Student: The target is a response regulatory domain-containing protein from Flavobacteriaceae, with this sequence: MKVLYLDDDTISRFLVCQAVKDKYEIDAVEKAEEAFELAKNNDYEILLIDINLNDPNIDGFGVLEKLKTFSHLKDSTYIAHTNYFGEEWKLKCIDGGFHYYNPKPFMLSEFEKLIKK

The starting minibinder is: SEKERKEKEVKELKKLLPKMFKKLEEMIENINGKYSEEEIEIFKLEVTLFTKSYFEFKEEVNQ

Predicted starting complex, target first:
Amino acid sequence: MKVLYLDDDTISRFLVCQAVKDKYEIDAVEKAEEAFELAKNNDYEILLIDINLNDPNIDGFGVLEKLKTFSHLKDSTYIAHTNYFGEEWKLKCIDGGFHYYNPKPFMLSEFEKLIKK
Amino acid sequence: SEKERKEKEVKELKKLLPKMFKKLEEMIENINGKYSEEEIEIFKLEVTLFTKSYFEFKEEVNQ
């Protein structure tokens, strides 16, 4: 199982990578352009996307929309991983097209509940 | 080398510790109720997880 993780926050990327290092292959990137280049050339079963990327041109919903245009990622699982909390944000993420909402901080046990059948 | 790359990463991660502690001080003061109780508790957990993972990573790199 391979994960693509997009988040501009260095602490968040470090925590996720350390949590999964012995269980899942992960490519963690800071910028949306890096995510698009990796997604263009690689298969990912899980796409973990932060909503606020501190980029005036794109947020996590914009990234989600573009990633879904790649035909080889159509059956992938899209998870919002964000520090925006509460029922309103959970609903926004689901209505925006994410399969799951996974608030920060990253917990491997909670992540695994989302991705198993 | 891979070890040199990881040693550089440890050094860069270390620079984030003062920033985290400064934000924790802001949250303790919580001027004008800028932070909710949930936000404060979540950030405290993040600091705990980062600190633990950072020292574990640093020890692994030094081996």

Tutor: All structures and binding outcomes here are computer predictions, not measurements.

Student: What does E39D + I42R do to the binder?

Tutor: It is expected to enhance affinity. Both positions lie in the binder's second helix. I42 rests against target F85, while the longer R42 also reaches target P103 and hydrogen bonds to the target's K104 backbone. D39, like E39, only grazes F85, so arginine probably contributes more, though neither substitution is isolated. This becomes the parent sequence.

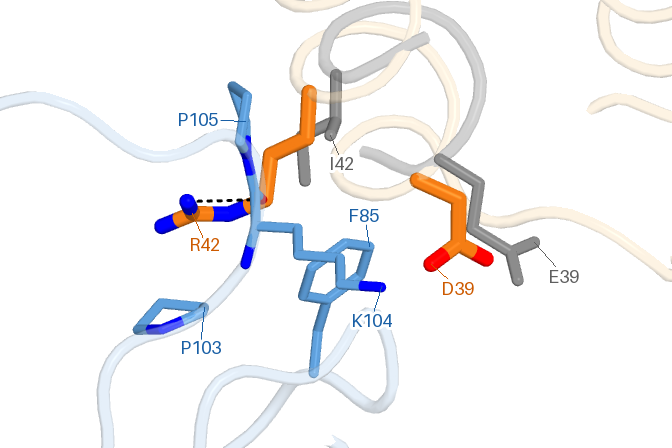
I42R and E39D near target F85, P103, K104 and P105, with old side chains gray, new ones orange and target residues blue. These views use one predicted model apiece and draw its polar contacts as dashes; the text goes by what most predictions agree on, which may be fewer bonds.

Student: What about R42E + E60D?

Tutor: Predicted affinity is much lower, and the binder has no reliable placement. Glutamate cannot donate arginine's hydrogen bond, and the shorter D60 may strain the salt bridge that E60, further along the second helix, makes with target K21. The parent sequence stays.

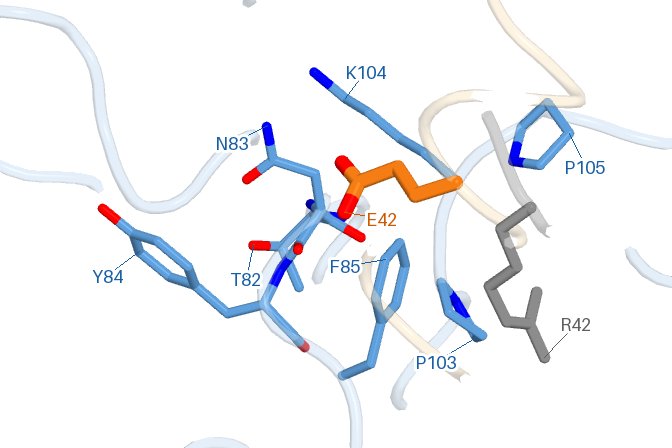
R42E overlaid on the parent pose, near target F85, P103 and K104.

Student: And L16I + D39E?

Tutor: Computed binding is essentially unchanged, so neither is kept. In the first helix, I16 meets target T10 and I11 just as leucine does. E39 sits closer against target F85, while R42 gains target P105 and loses its hydrogen bond. That bond may therefore be replaceable.

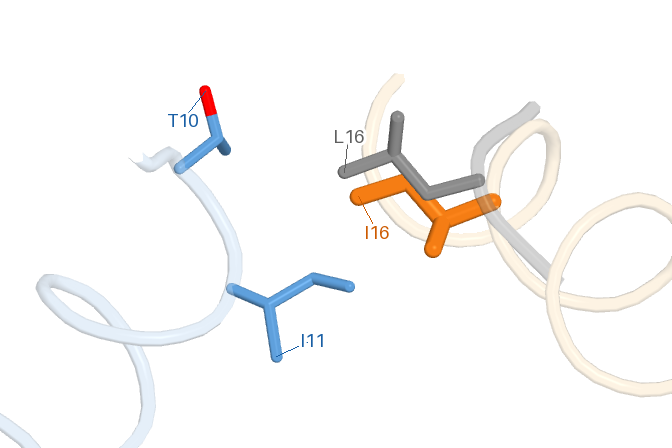
L16I beside target T10 and I11.

Student: How does L45F + L49I fare?

Tutor: It is predicted to weaken binding greatly and is dropped. Both second-helix leucines lie against target P105. F45 adds target M107 and I49 adds target L15, while binder E46 loses target I11. The contacts don't readily explain so large a fall.

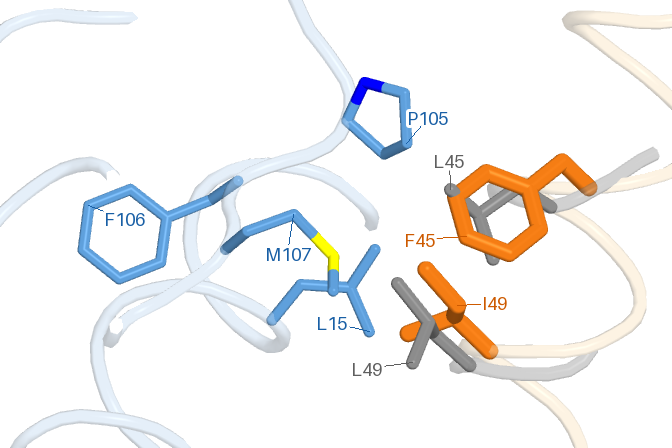
L49I and L45F near target L15, P105 and M107.

Student: What happens with R42F + E46Q?

Tutor: Computed binding goes down sharply, leaving the docking uncertain. Binder E46 touches target I11 and P105 but lies near the like-charged target D9. Glutamine should ease that repulsion, yet phenylalanine gives up R42's charge and hydrogen bonding. Either could be responsible, and neither is retained.

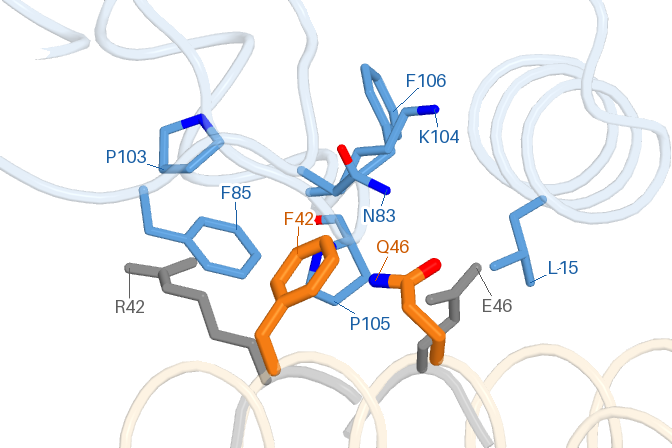
E46Q and R42F overlaid on the parent pose, near target F85, K104 and P105.

Student: And L16I + F50Y?

Tutor: This is expected to reduce affinity severely, with no dependable binding mode, so it is set aside. Since L16I is tolerated alongside D39E, suspicion falls on tyrosine. F50, in the second helix, nestles against target I11 and F14, a greasy spot that may not suit a hydroxyl.

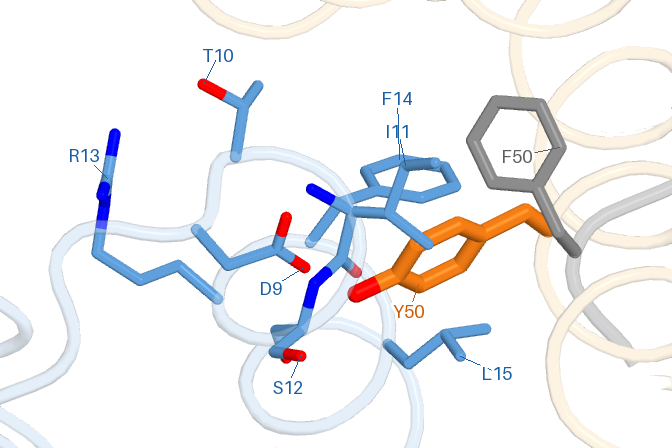
F50Y overlaid on the parent pose, near target I11 and F14.

Student: What comes of L16E + R42M?

Tutor: Predicted affinity is far lower, and the complex is poorly defined. Glutamate puts a charge where leucine covers target T10 and I11, while methionine keeps much of arginine's reach without its polar tip. Both are plausible costs, and the parent sequence stands.

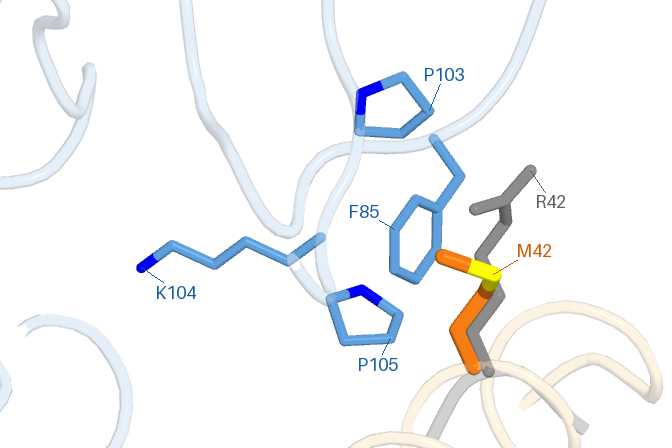
R42M overlaid on the parent pose, near target F85, P103 and K104.

Student: How about E46W + L49V?

Tutor: The pair is predicted to diminish binding markedly and is discarded. W46 keeps target I11 and P105 and adds target L15 and K104, while V49 keeps P105 and also meets L15. Binder E56 and E60 gain hydrogen bonds to target Q18, but binder L16 loses target T10 and R42 loses target P103. The bulky ring may be shifting the helices.

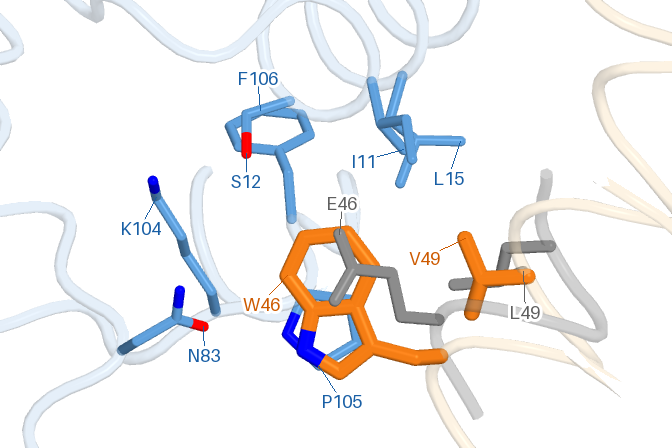
E46W and L49V near target I11, L15, K104 and P105.

Student: What does E46D + E60T give?

Tutor: Computed binding goes down steeply, and no clear arrangement emerges. Aspartate keeps the charge near target D9 with less chain to lay against target I11 and P105. Threonine cannot form the salt bridge to target K21. Neither carries forward.

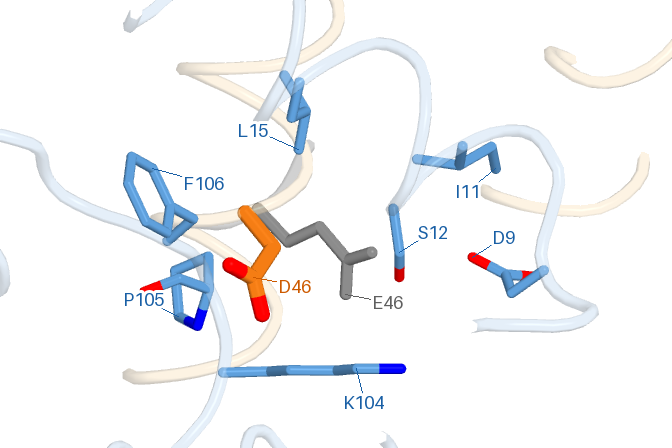
E46D overlaid on the parent pose, near target D9, I11 and P105.

Student: And L45A + F50L?

Tutor: It is predicted to weaken binding drastically, with the binder's position in doubt, so the parent sequence remains. Both side chains shrink, which probably leaves less nonpolar cover for target P105 at position 45, and for target I11 and F14 at position 50.

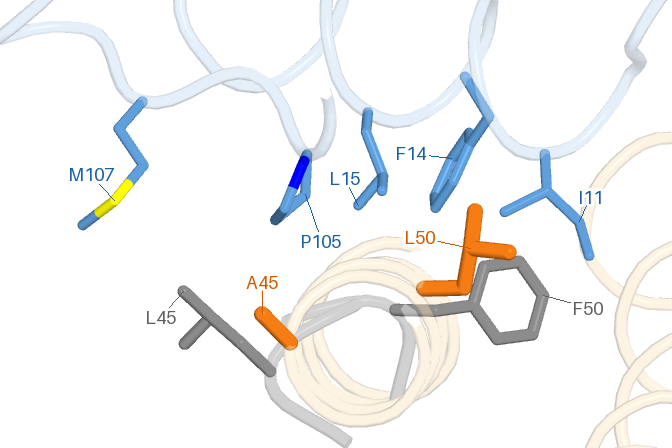
F50L and L45A overlaid on the parent pose, near target I11, F14 and P105.

Student: What is the effect of R42K + E60K?

Tutor: Predicted affinity is much lower, without a trustworthy docking, and the pair is rejected. K42 stays positive but lacks arginine's broad, flat tip. K60 would face target K21 with a like charge, so this round cannot show that position 42 requires arginine.

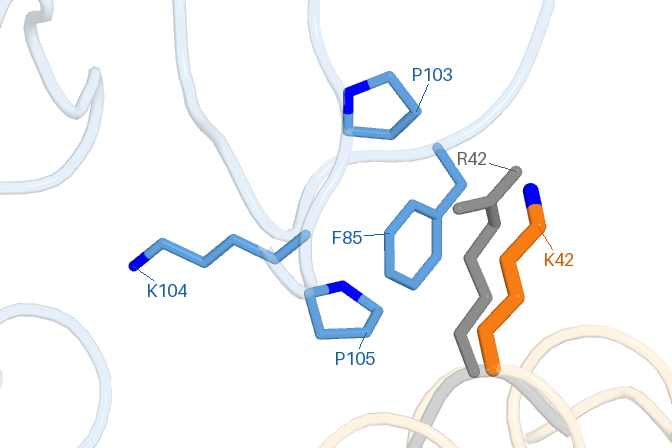
R42K overlaid on the parent pose, near target F85, P103 and K104.

Student: How does M20H + Y54L turn out?

Tutor: It is expected to reduce affinity greatly, and the placement becomes unreliable. M20, in the first helix, offers target I11 a flexible nonpolar surface that histidine may match poorly. Y54, in the second, only brushes target F14, though it could support the binder's fold. Both original residues stay.

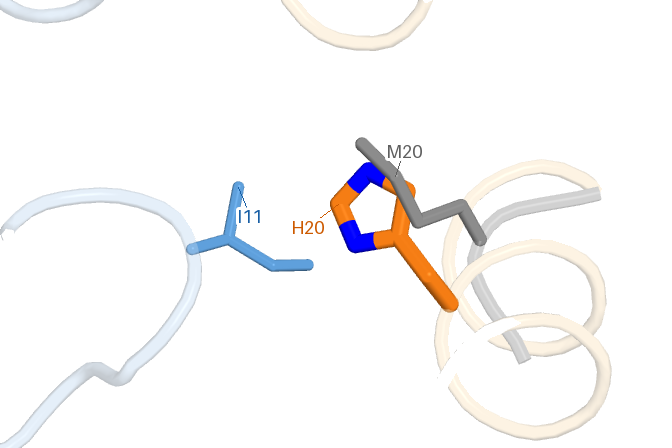
M20H overlaid on the parent pose, beside target I11.

Student: And E46R + F57K?

Tutor: Computed binding goes down a long way, with no settled pose, so neither is adopted. R46 could in principle attract target D9, but is bulkier than glutamate. K57 removes a second-helix ring that lies against target F14, which may outweigh any benefit.

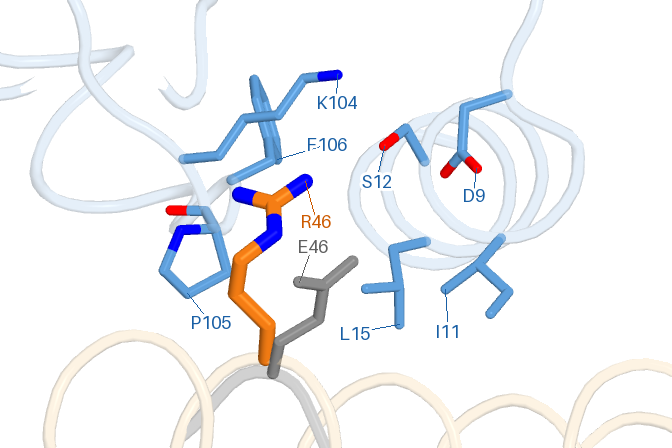
E46R overlaid on the parent pose, near target D9, I11 and K104.

Student: What about L13V + E46S?

Tutor: This is predicted to diminish binding substantially and is not kept. In the first helix, the smaller V13 still touches target F14. Serine removes the repulsion with target D9, but loses target I11 and only skims target L15 and P105. Filling this space may matter more than relieving the charge.

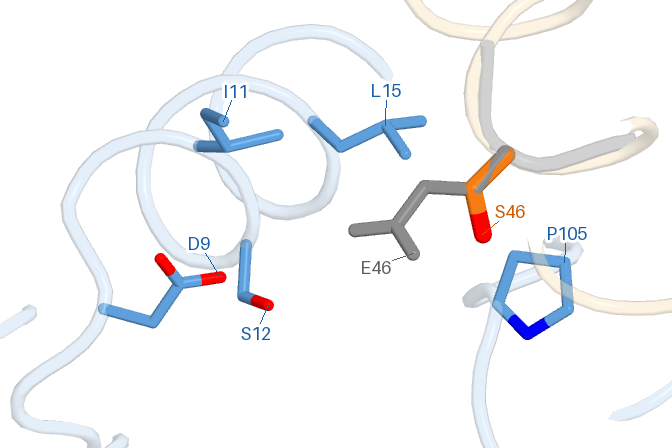
E46S near target D9, I11, L15 and P105.

Student: What does F43K + S53K do?

Tutor: It is predicted to boost binding. Both lie in the second helix, where position 43 has no persistent target contact before or after. S53 touches target F14, whereas K53 also reaches target L15, probably using its long hydrocarbon stem. That suggests K53 helps, although F43K could act indirectly. This is the new parent sequence.

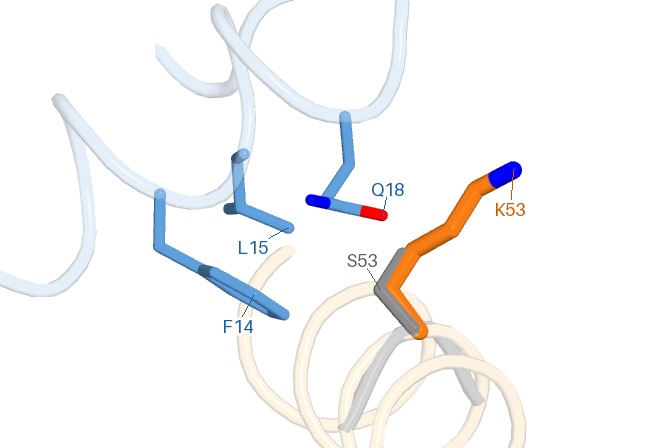
S53K near target F14, L15 and Q18.

Student: And E38L + R42W?

Tutor: Predicted affinity is far lower, so the parent sequence holds. Binder E38, in the second helix, leans on target F85, a contact leucine fails to maintain. W42 meets target F85, K104 and P105 but loses target P103 and the backbone hydrogen bond. Binder E46 also loses P105, so the ring may fit this loop region less well.

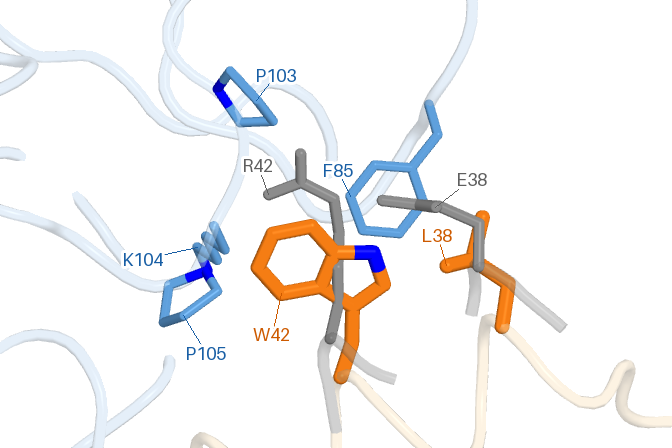
R42W and E38L near target F85, P103, K104 and P105.

Student: How does L16E + K34D fare?

Tutor: It is expected to reduce affinity sharply, leaving no credible binding mode, and is dropped. K34 sits in the binder's loop with no lasting target contact. Charge beside target I11 is the likelier problem, since the other pair containing L16E also fares badly.

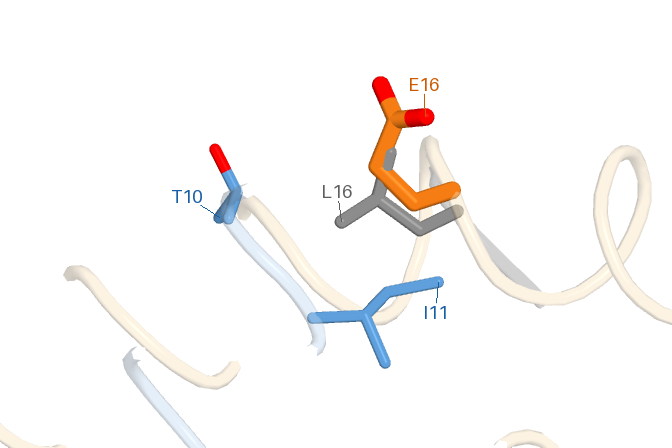
L16E overlaid on the parent pose, beside target T10 and I11.

Student: What happens with L16N + E46W?

Tutor: Computed binding goes down heavily, and neither is kept. The polar N16 retains target I11 but loses target T10. W46 adds target S12, L15 and K104 to glutamate's I11 and P105. Both tryptophan variants at this position lose the T10 contact, so a wider footprint may come at the expense of fit elsewhere.

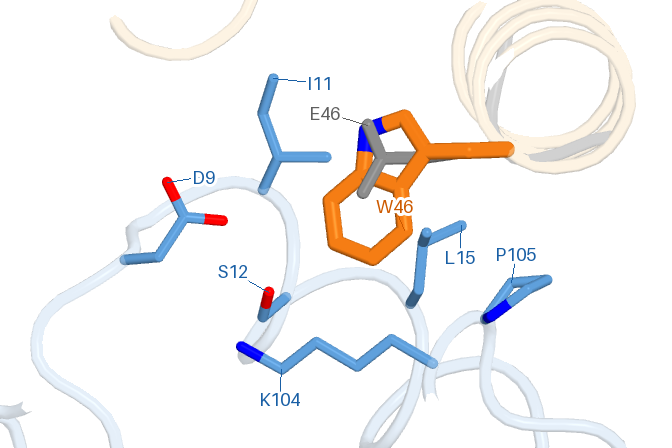
E46W near target I11, S12, L15, K104 and P105.

Student: Which design is best overall?

Tutor: The one carrying E39D + I42R + F43K + S53K, whose predicted affinity is much higher than the starting design's, with a confidently modelled interface: SEKERKEKEVKELKKLLPKMFKKLEEMIENINGKYSEEDIERKKLEVTLFTKKYFEFKEEVNQ

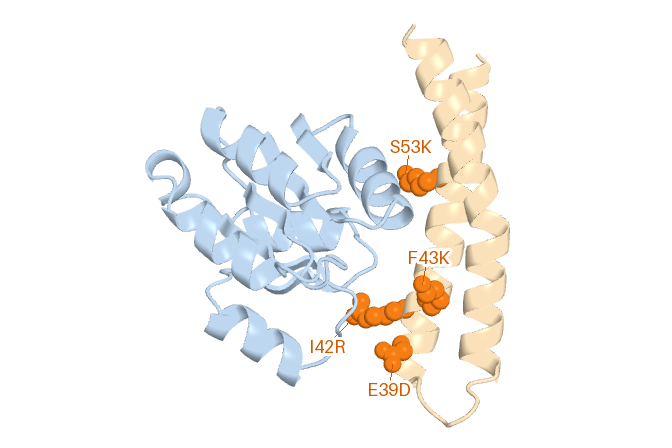
The final complex, with the target pale blue, the binder pale orange and side chains that differ from the start as orange spheres.

Student: What does this target want from a binder?

Tutor: The predictions favor nonpolar cover for the target helix bearing T10, I11 and F14, supplied by binder L13, L16, M20, F50 and F57, with isoleucine apparently acceptable at 16. They favor binder leucines at 45 and 49 against target P105, and a long side chain such as lysine at 53, spanning target F14 and L15.

Around that core, they favor binder R42 reaching target F85, P103 and the K104 backbone, E38 against target F85, and E60 paired with target K21. Glutamate remains the preferred residue at 46 despite nearby target D9.

They argue against polar or smaller residues in the nonpolar patch, bulky rings at binder positions 42, 45 and 46, and loss of the salt bridge. Since the substitutions all come in pairs, each single-position preference is an inference.